Mutations in a minibinder against a recombinase family protein

The target is a recombinase family protein from Eubacteriales.

Target sequence: MEKELSSCRVWLYARIPGDYVGTMDSIKVCALQAHADGCTVVGSSTDEHCGWLLRPGYREMLRHIRKSEIDAVYICRMRHISRSEGRLFSFFRQLMKHGVKVVATEYNIEYRAANFKLGRKIDTYAARHQCAKPFGRRRTVPQEQYQQARHFAVMTANRPLVRGDESPKTP

Starting binder sequence: MSENERIIQAGLRYLKQTSEESEKPNPSKERMEESINLANYQAQRLMARDDPMGDVILEAVLFISRAWGLRVRFIKPQ

In silico complex, binder last:
């Protein structure tokens, strides 16, 4: 099950609608990270349209994933795939079904080390979003500990970094 | 105190440290990243032990990291 990134065949994907230079720079960042990780880049694709319907680059990536040609996907951020949680869920389910890992370089989330629990974590997030049960209700844990974690998360999130970032929702 | 409980308390402590840094007049993103990733490490340990508090702490980690743009790394426990 677990496979080191250094032996992985990887696909690079980027999508910033209306920003061709930014999209190509995203591919370069992904390529640099994939090479630093010792991966073999087998292909890349991009998309340029707003909205989710016109995504030939994404569909090309999925075709290679379904044919078991890809071990990992490199993207800069999750929104390159989609801003829709449902579509992100569908994407991660496809990757997990075919044993494909994700590295999200710009969100600073690394799913390295072929952690088997990563797949279970992705499923947990997907299930929570499907059930529309937001952060704040957990009946299977001691309520005091849950409330402490929630308290610290909410308090911290209400004090975002002030360096001009208008959208601190980036993972 | 059980091993799971010790891991939970460590995770909560790191979340508290992150919150305390955020309340300072001049918060350090680097210090927040350090503590949030220590909390994430505890969450991963709990998930490996099938303790549901692992998911709770992880959710808190990700909620904070999204708000502050913090780097989160998934490191396999030793």
């Amino acid at each position: 099950m677990e496979k080191e990134l250094s032996s992985c065949r990887v696909w690079l994907y980027a999508r910033i609608p209306g920003d061709y230079v930014g999209t190509m720079d995203s591919i370069k960042v992904c390529a640099l990270q994939a090479h630093a990780d010792g991966c073999t880049v087998v292909g890349s694709s991009t998309d340029e349209h707003c909205g989710w319907l016109l995504r030939p680059g994404y569909r090309e990536m999925l075709r290679h994933i379904r044919k078991s040609e890809i071990d990992a996907v490199y993207i800069c951020r999750m929104r390159h795939i989609s801003r829709s949680e449902g579509r992100l869920f569908s994407f991660f389910r496809q990757l997990m079904k075919h044993g494909v890992k994700v590295v999200a370089t710009e969100y600073n989330i690394e799913y390295r080390a072929a952690n088997f629990k990563l797949g279970r974590k992705i499923d947990t997030y997907a299930a929570r979003h499907q059930c529309a049960k937001p952060f704040g209700r957990r009946r299977t844990v001691p309520q005091e500990q849950y409330q402490q974690a929630r308290h610290f998360a909410v308090m911290t999130a209400n004090r975002p970094l002030v360096r001009g970032d208008e959208s601190p929702k980036t993972p | 105190m059980s091993e799971n409980e010790r891991i939970i308390q460590a995770g909560l402590r790191y979340l508290k440290q992150t919150s305390e840094e955020s309340e300072k007049p001049n918060p350090s993103k680097e210090r927040m990243e350090e503590s949030i990733n220590l909390a994430n490490y505890q969450a991963q340990r709990l998930m490996a032990r099938d303790d549901p508090m692992g998911d709770v702490i992880l959710e808190a980690v990700l909620f904070i990291s999204r708000a502050w743009g913090l780097r989160v790394r998934f490191i396999k426990p030793q």

All structures and binding outcomes here are computed predictions rather than measurements.

1. Problem: The starting design is the first reference. Binder L62, in helix 3, rests against target Y125, while R66 has no steady partner. What follows from L62M and R66T? Solution: A predicted loss. The variant cannot be placed confidently on the target, so its contacts are unknown. Leucine may fit the tyrosine ring better than flexible methionine, but either mutation could be responsible.

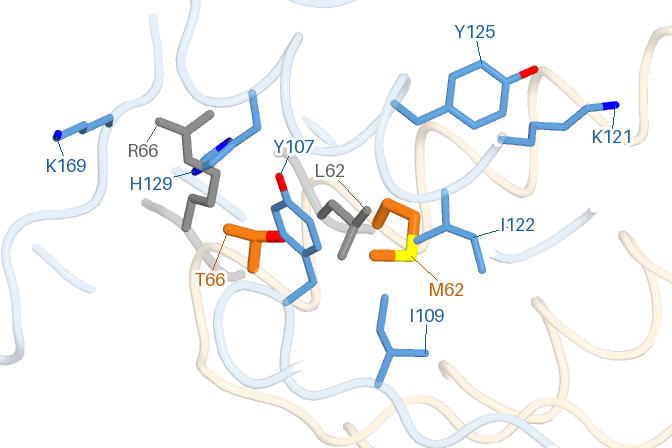
L62M and R66T near target Y107 and Y125, with old side chains gray, new ones orange and target residues blue. These views use one predicted model apiece and draw its polar contacts as dashes; the text counts only contacts that most of the models share.

2. Problem: Binder L15, in helix 1, lies against target A149 and F152, and A60, in helix 3, grazes target F135, A149 and A153. How do L15M and A60I fare? Solution: The predicted loss is large. No reliable binding arrangement emerges. One possibility is that branched isoleucine crowds a space suited to alanine's methyl group.

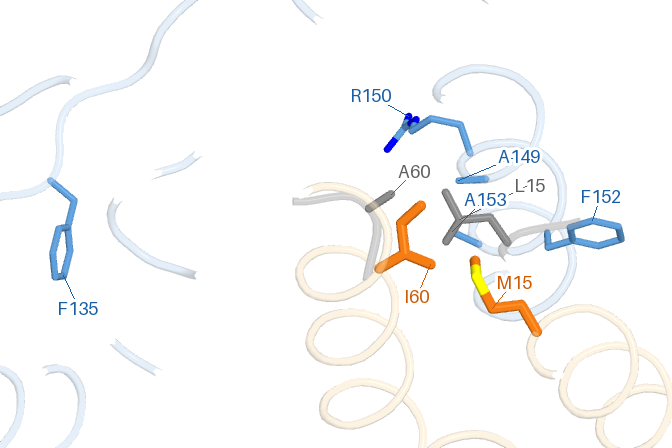
A60I and L15M beside target F135, A149, F152 and A153.

3. Problem: Binder loop residue R71 hydrogen-bonds to target N108. F74, in the binder's strand, sits against target I109 and Y111 and pairs its backbone with E110. What do R71K and F74E do? Solution: They bring a predicted loss. The binder's placement is uncertain, but putting a charge against hydrophobic side chains is a likely cost, and lysine may not reproduce arginine's hydrogen bonding.

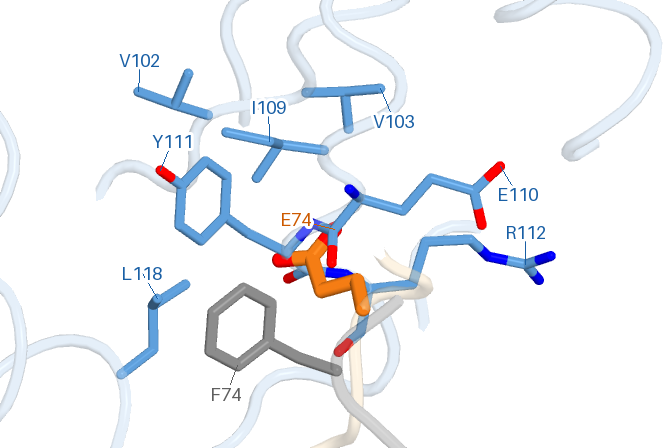
F74E with target I109, E110 and Y111.

4. Problem: Binder V56, in helix 3, nestles among target R138, V141 and Y146, while strand residue V72 makes backbone hydrogen bonds with target N108 and E110. What is the effect of V56A and V72S? Solution: A large predicted loss results, with no dependable model of the complex. Alanine probably leaves a gap, and serine favors strands less than valine does.

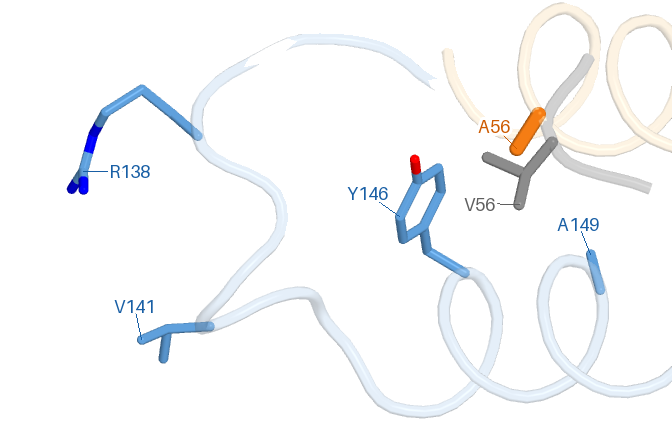
V56A among target R138, V141 and Y146.

5. Problem: Binder S22, in helix 1, brushes target T156 and R159, and A67, in helix 3, meets target A157. How do S22E and A67L compare with the reference? Solution: This pair gives a large predicted loss. The new contacts cannot be established. Both side chains grow, and leucine in particular may not fit where two alanines meet.

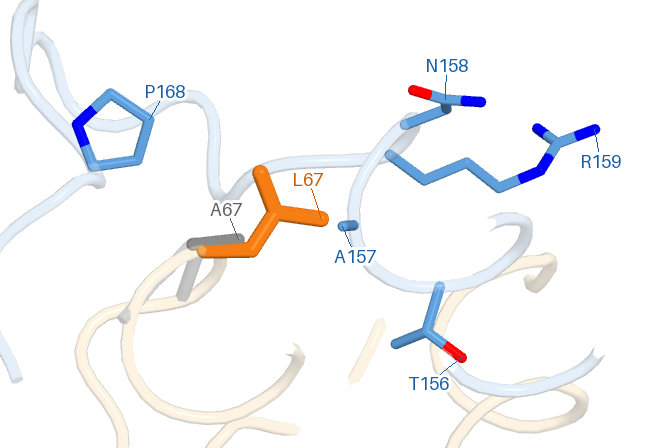
A67L near target T156, A157 and R159.

6. Problem: Binder M32, in helix 2, only skims target T156, while R71 leans on and hydrogen-bonds to target N108. What happens with M32R and R71M? Solution: The outcome is a large predicted loss, and the binding geometry is unresolved. Methionine lacks arginine's hydrogen-bond donors, which may matter, as may the added charge at binder position 32.

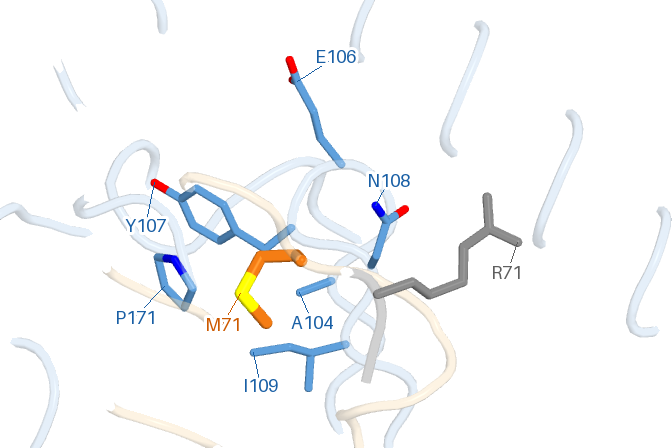
R71M beside target Y107, N108 and I109.

7. Problem: Binder N40, in helix 2, makes no consistent target contact, and D55, in helix 3, lightly touches target R138. What comes of N40A and D55S? Solution: A predicted gain, so both enter the reference. S55 hydrogen-bonds to target R138, and binder L62 picks up contact with target Y107. A40 also lacks a steady partner, but alanine may stabilize its helix. The trial does not separate these effects.

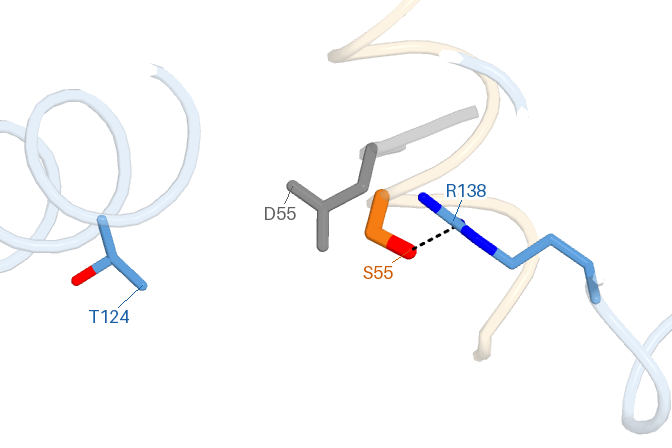
D55S with target T124 and R138.

8. Problem: Binder L15 contacts target A149 and F152, while L58, in helix 3, now just reaches target L118 and I122. What do L15F and L58M produce? Solution: They produce a large predicted loss. Without a trustworthy complex the cause is unclear, though a phenyl ring at binder position 15 may be too bulky beside target F152.

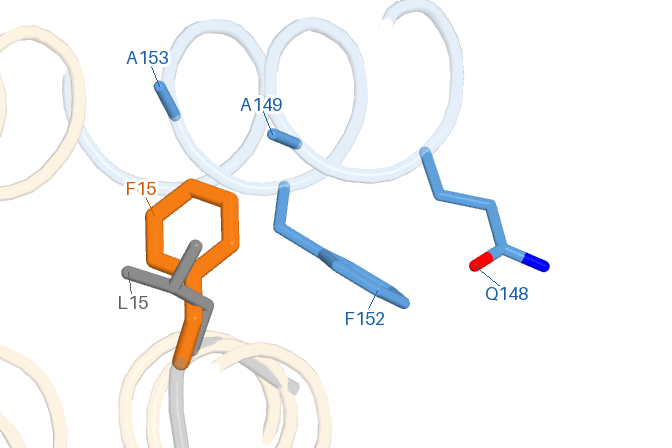
L15F near target A149, F152 and A153.

9. Problem: In the reference, binder E23, in helix 1, lies along target R159, and R66 rests on target Y107. How does the design respond to E23A and R66N? Solution: It shows a predicted loss. A23 scarcely reaches target R159, and N66 only grazes target E106, H129 and Q130. Binder L62 loses target Y107, and R71 loses target I109 and its bond to the N108 backbone. Binder S19 and S22 gain hydrogen bonds, apparently too little to offset shortening two long, charged side chains.

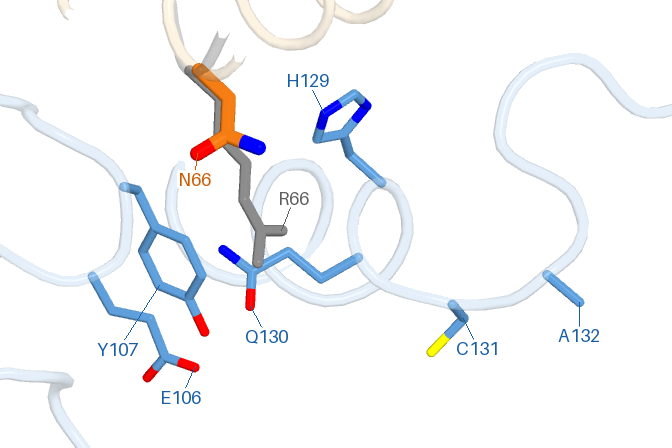
R66N with target E106, Y107, H129 and Q130.

10. Problem: Binder L15 sits against target A149 and F152, and loop residue P77 has no stable target contact. What results from L15I and P77A? Solution: The result is a predicted gain, and this variant becomes the reference. I15 touches the same partners only lightly, so its own contacts do not explain the outcome. Hydrogen bonds appear from binder S19 to target T156, from S22 to target R159, and between the backbones of F74 and target R112. Isoleucine may let helix 1 settle differently, and removing proline may free the strand to pair further.

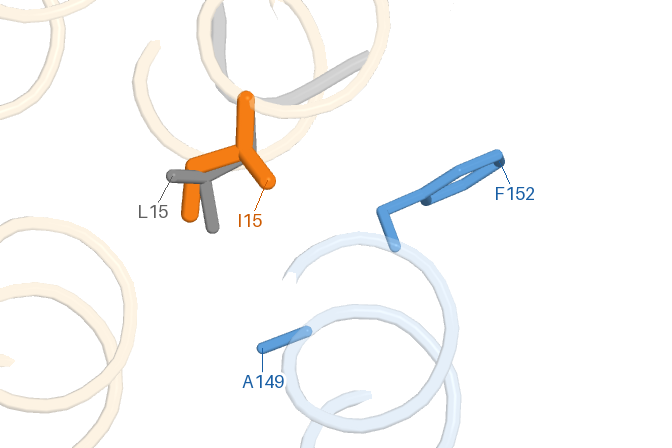
L15I beside target A149 and F152.

11. Problem: Binder E5, in helix 1, hydrogen-bonds to target Q145, and loop residue K76 has a backbone hydrogen bond with target N115. Where do E5Q and K76N lead? Solution: To a predicted loss. Q5 keeps its bond, but N76 only brushes target R112 and N115. Binder E23 loses its salt bridge with target R159, the S22 bond to R159 becomes a backbone one, and L62 leaves target I122. These changes may explain the loss, though neither mutation is isolated.

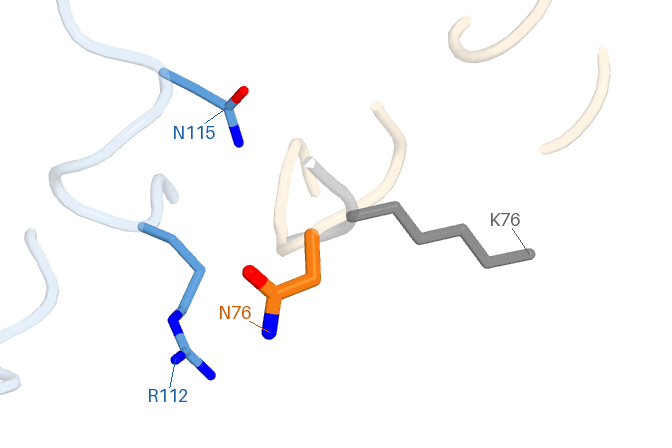
K76N near target R112 and N115.

12. Problem: Binder Q9, in helix 1, makes glancing contact with target Q145. F63, in helix 3, is surrounded by target H129, P134, F135, A153, V154 and A157. How do Q9R and F63D turn out? Solution: There is a large predicted loss, with no convincing placement of the binder. Burying aspartate's charge in a mostly nonpolar pocket is probably costly, although Q9R may contribute.

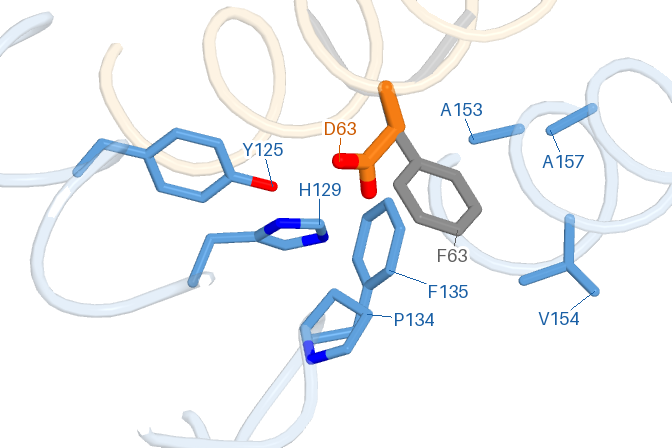
F63D among target H129, P134, F135, A153, V154 and A157.

13. Problem: Binder S55 now has only faint contact with target R138, and F63 fills the pocket around target F135 and V154. What is the outcome of S55D and F63N? Solution: A predicted gain carries both into the reference. The restored D55 forms salt bridges with target K121 and R138, N63 hydrogen-bonds to target Y125, and I15 settles against target F152. The aromatic ring thus appears dispensable, and neutral asparagine may be tolerated where aspartate is not. Opposite swaps at binder position 55 have each accompanied a predicted gain, so the partner mutations or the context may matter more.

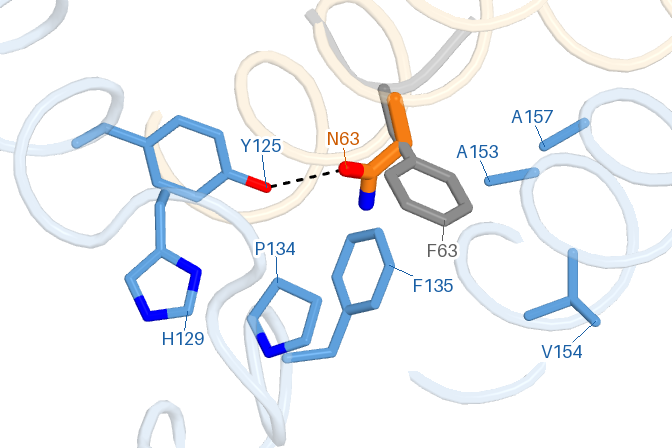
F63N with target Y125, H129 and F135.

14. Problem: Binder M32 grazes target T156, and L70, in the loop before the strand, has a backbone hydrogen bond with target N108. What do M32E and L70P bring? Solution: They bring a large predicted loss, leaving the contacts undetermined. Proline lacks an amide hydrogen and restricts the backbone, so it may disrupt the approach to the target strand. Charge at binder position 32, also introduced in trial 6, is another candidate.

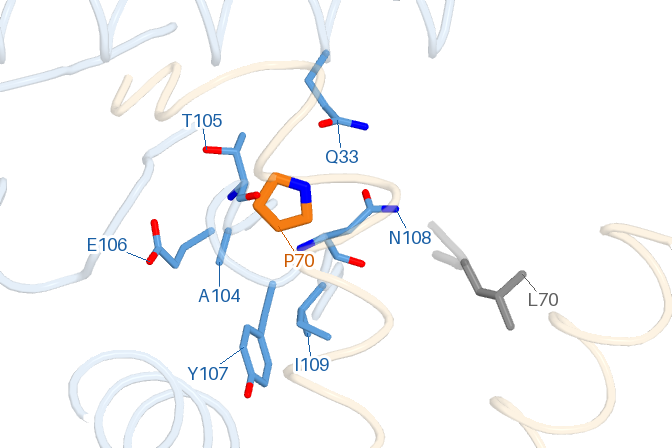
L70P beside target Y107, N108 and I109.

15. Problem: Binder S19, in helix 1, touches target F152 and hydrogen-bonds to T156. Binder loop residue I75 contacts target E2 and E110, with a backbone bond to R112. How do S19L and I75V perform? Solution: The predicted loss is large, and no clear complex forms in the model. Leucine removes the bonding hydroxyl and adds bulk, plausibly a greater disturbance than trimming isoleucine to valine.

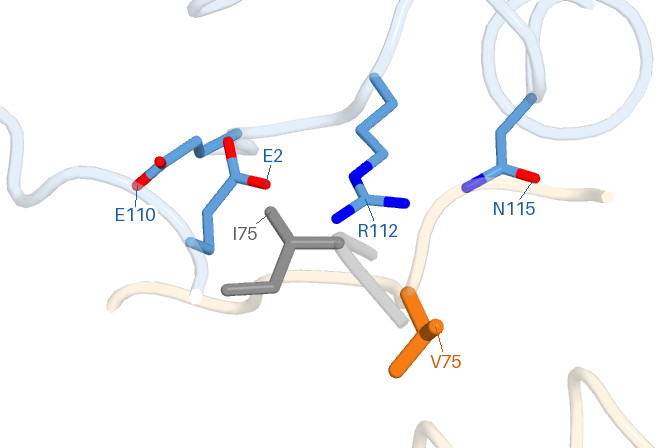
I75V near target E2, E110 and R112.

16. Problem: Binder E5 hydrogen-bonds to target Q145, and K16, also in helix 1, lies against target F152. What follows from E5N and K16W? Solution: A large predicted loss follows. There is no reliable structure to inspect, but asparagine may be too short to reach target Q145, and tryptophan too bulky to replace lysine's flexible chain.

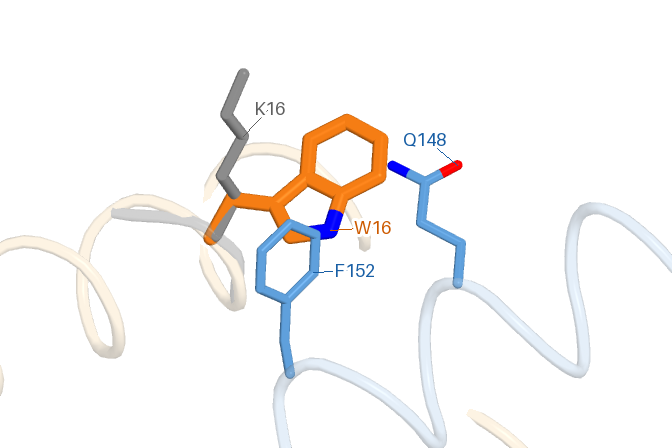
K16W with target Q148 and F152.

The best design is the reference from trial 13, a large predicted gain over the start. It carries L15I, N40A, F63N and P77A, with position 55 back at aspartate.

Final binder sequence: MSENERIIQAGLRYIKQTSEESEKPNPSKERMEESINLAAYQAQRLMARDDPMGDVILEAVLNISRAWGLRVRFIKAQ

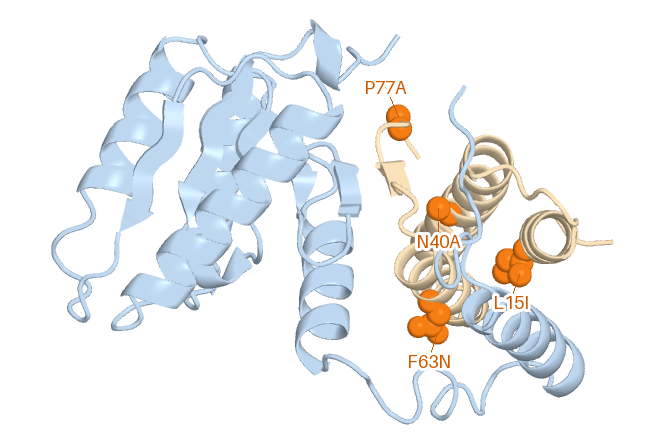
The whole final complex, with the target pale blue, the binder pale orange and side chains that differ from the start as orange spheres.

The predictions favor a binder whose strand, through V72 and F74, pairs with the target backbone at N108, E110 and R112. Binder F74 supplies a hydrophobic ring for target I109, Y111, L118 and I122, while R71 bonds to target D37 and N108. In helix 3, they favor nonpolar V56 and L62, small alanines at 60 and 67, acidic D55 and E59 facing target R138, a neutral amide at 63 for target Y125, and long R66 against target Y107. In helix 1, they favor I15 and K16 against target F152, with polar E5, S19, S22 and E23 engaging target Q145, T156 and R159.

Because mutations come in pairs, the cautions are tentative. The predictions disfavor charge at binder positions 32, 63 and 74, added bulk at 15, 16, 19, 60 and 67, shorter side chains at 23, 56, 66 and 71, and proline just before the strand.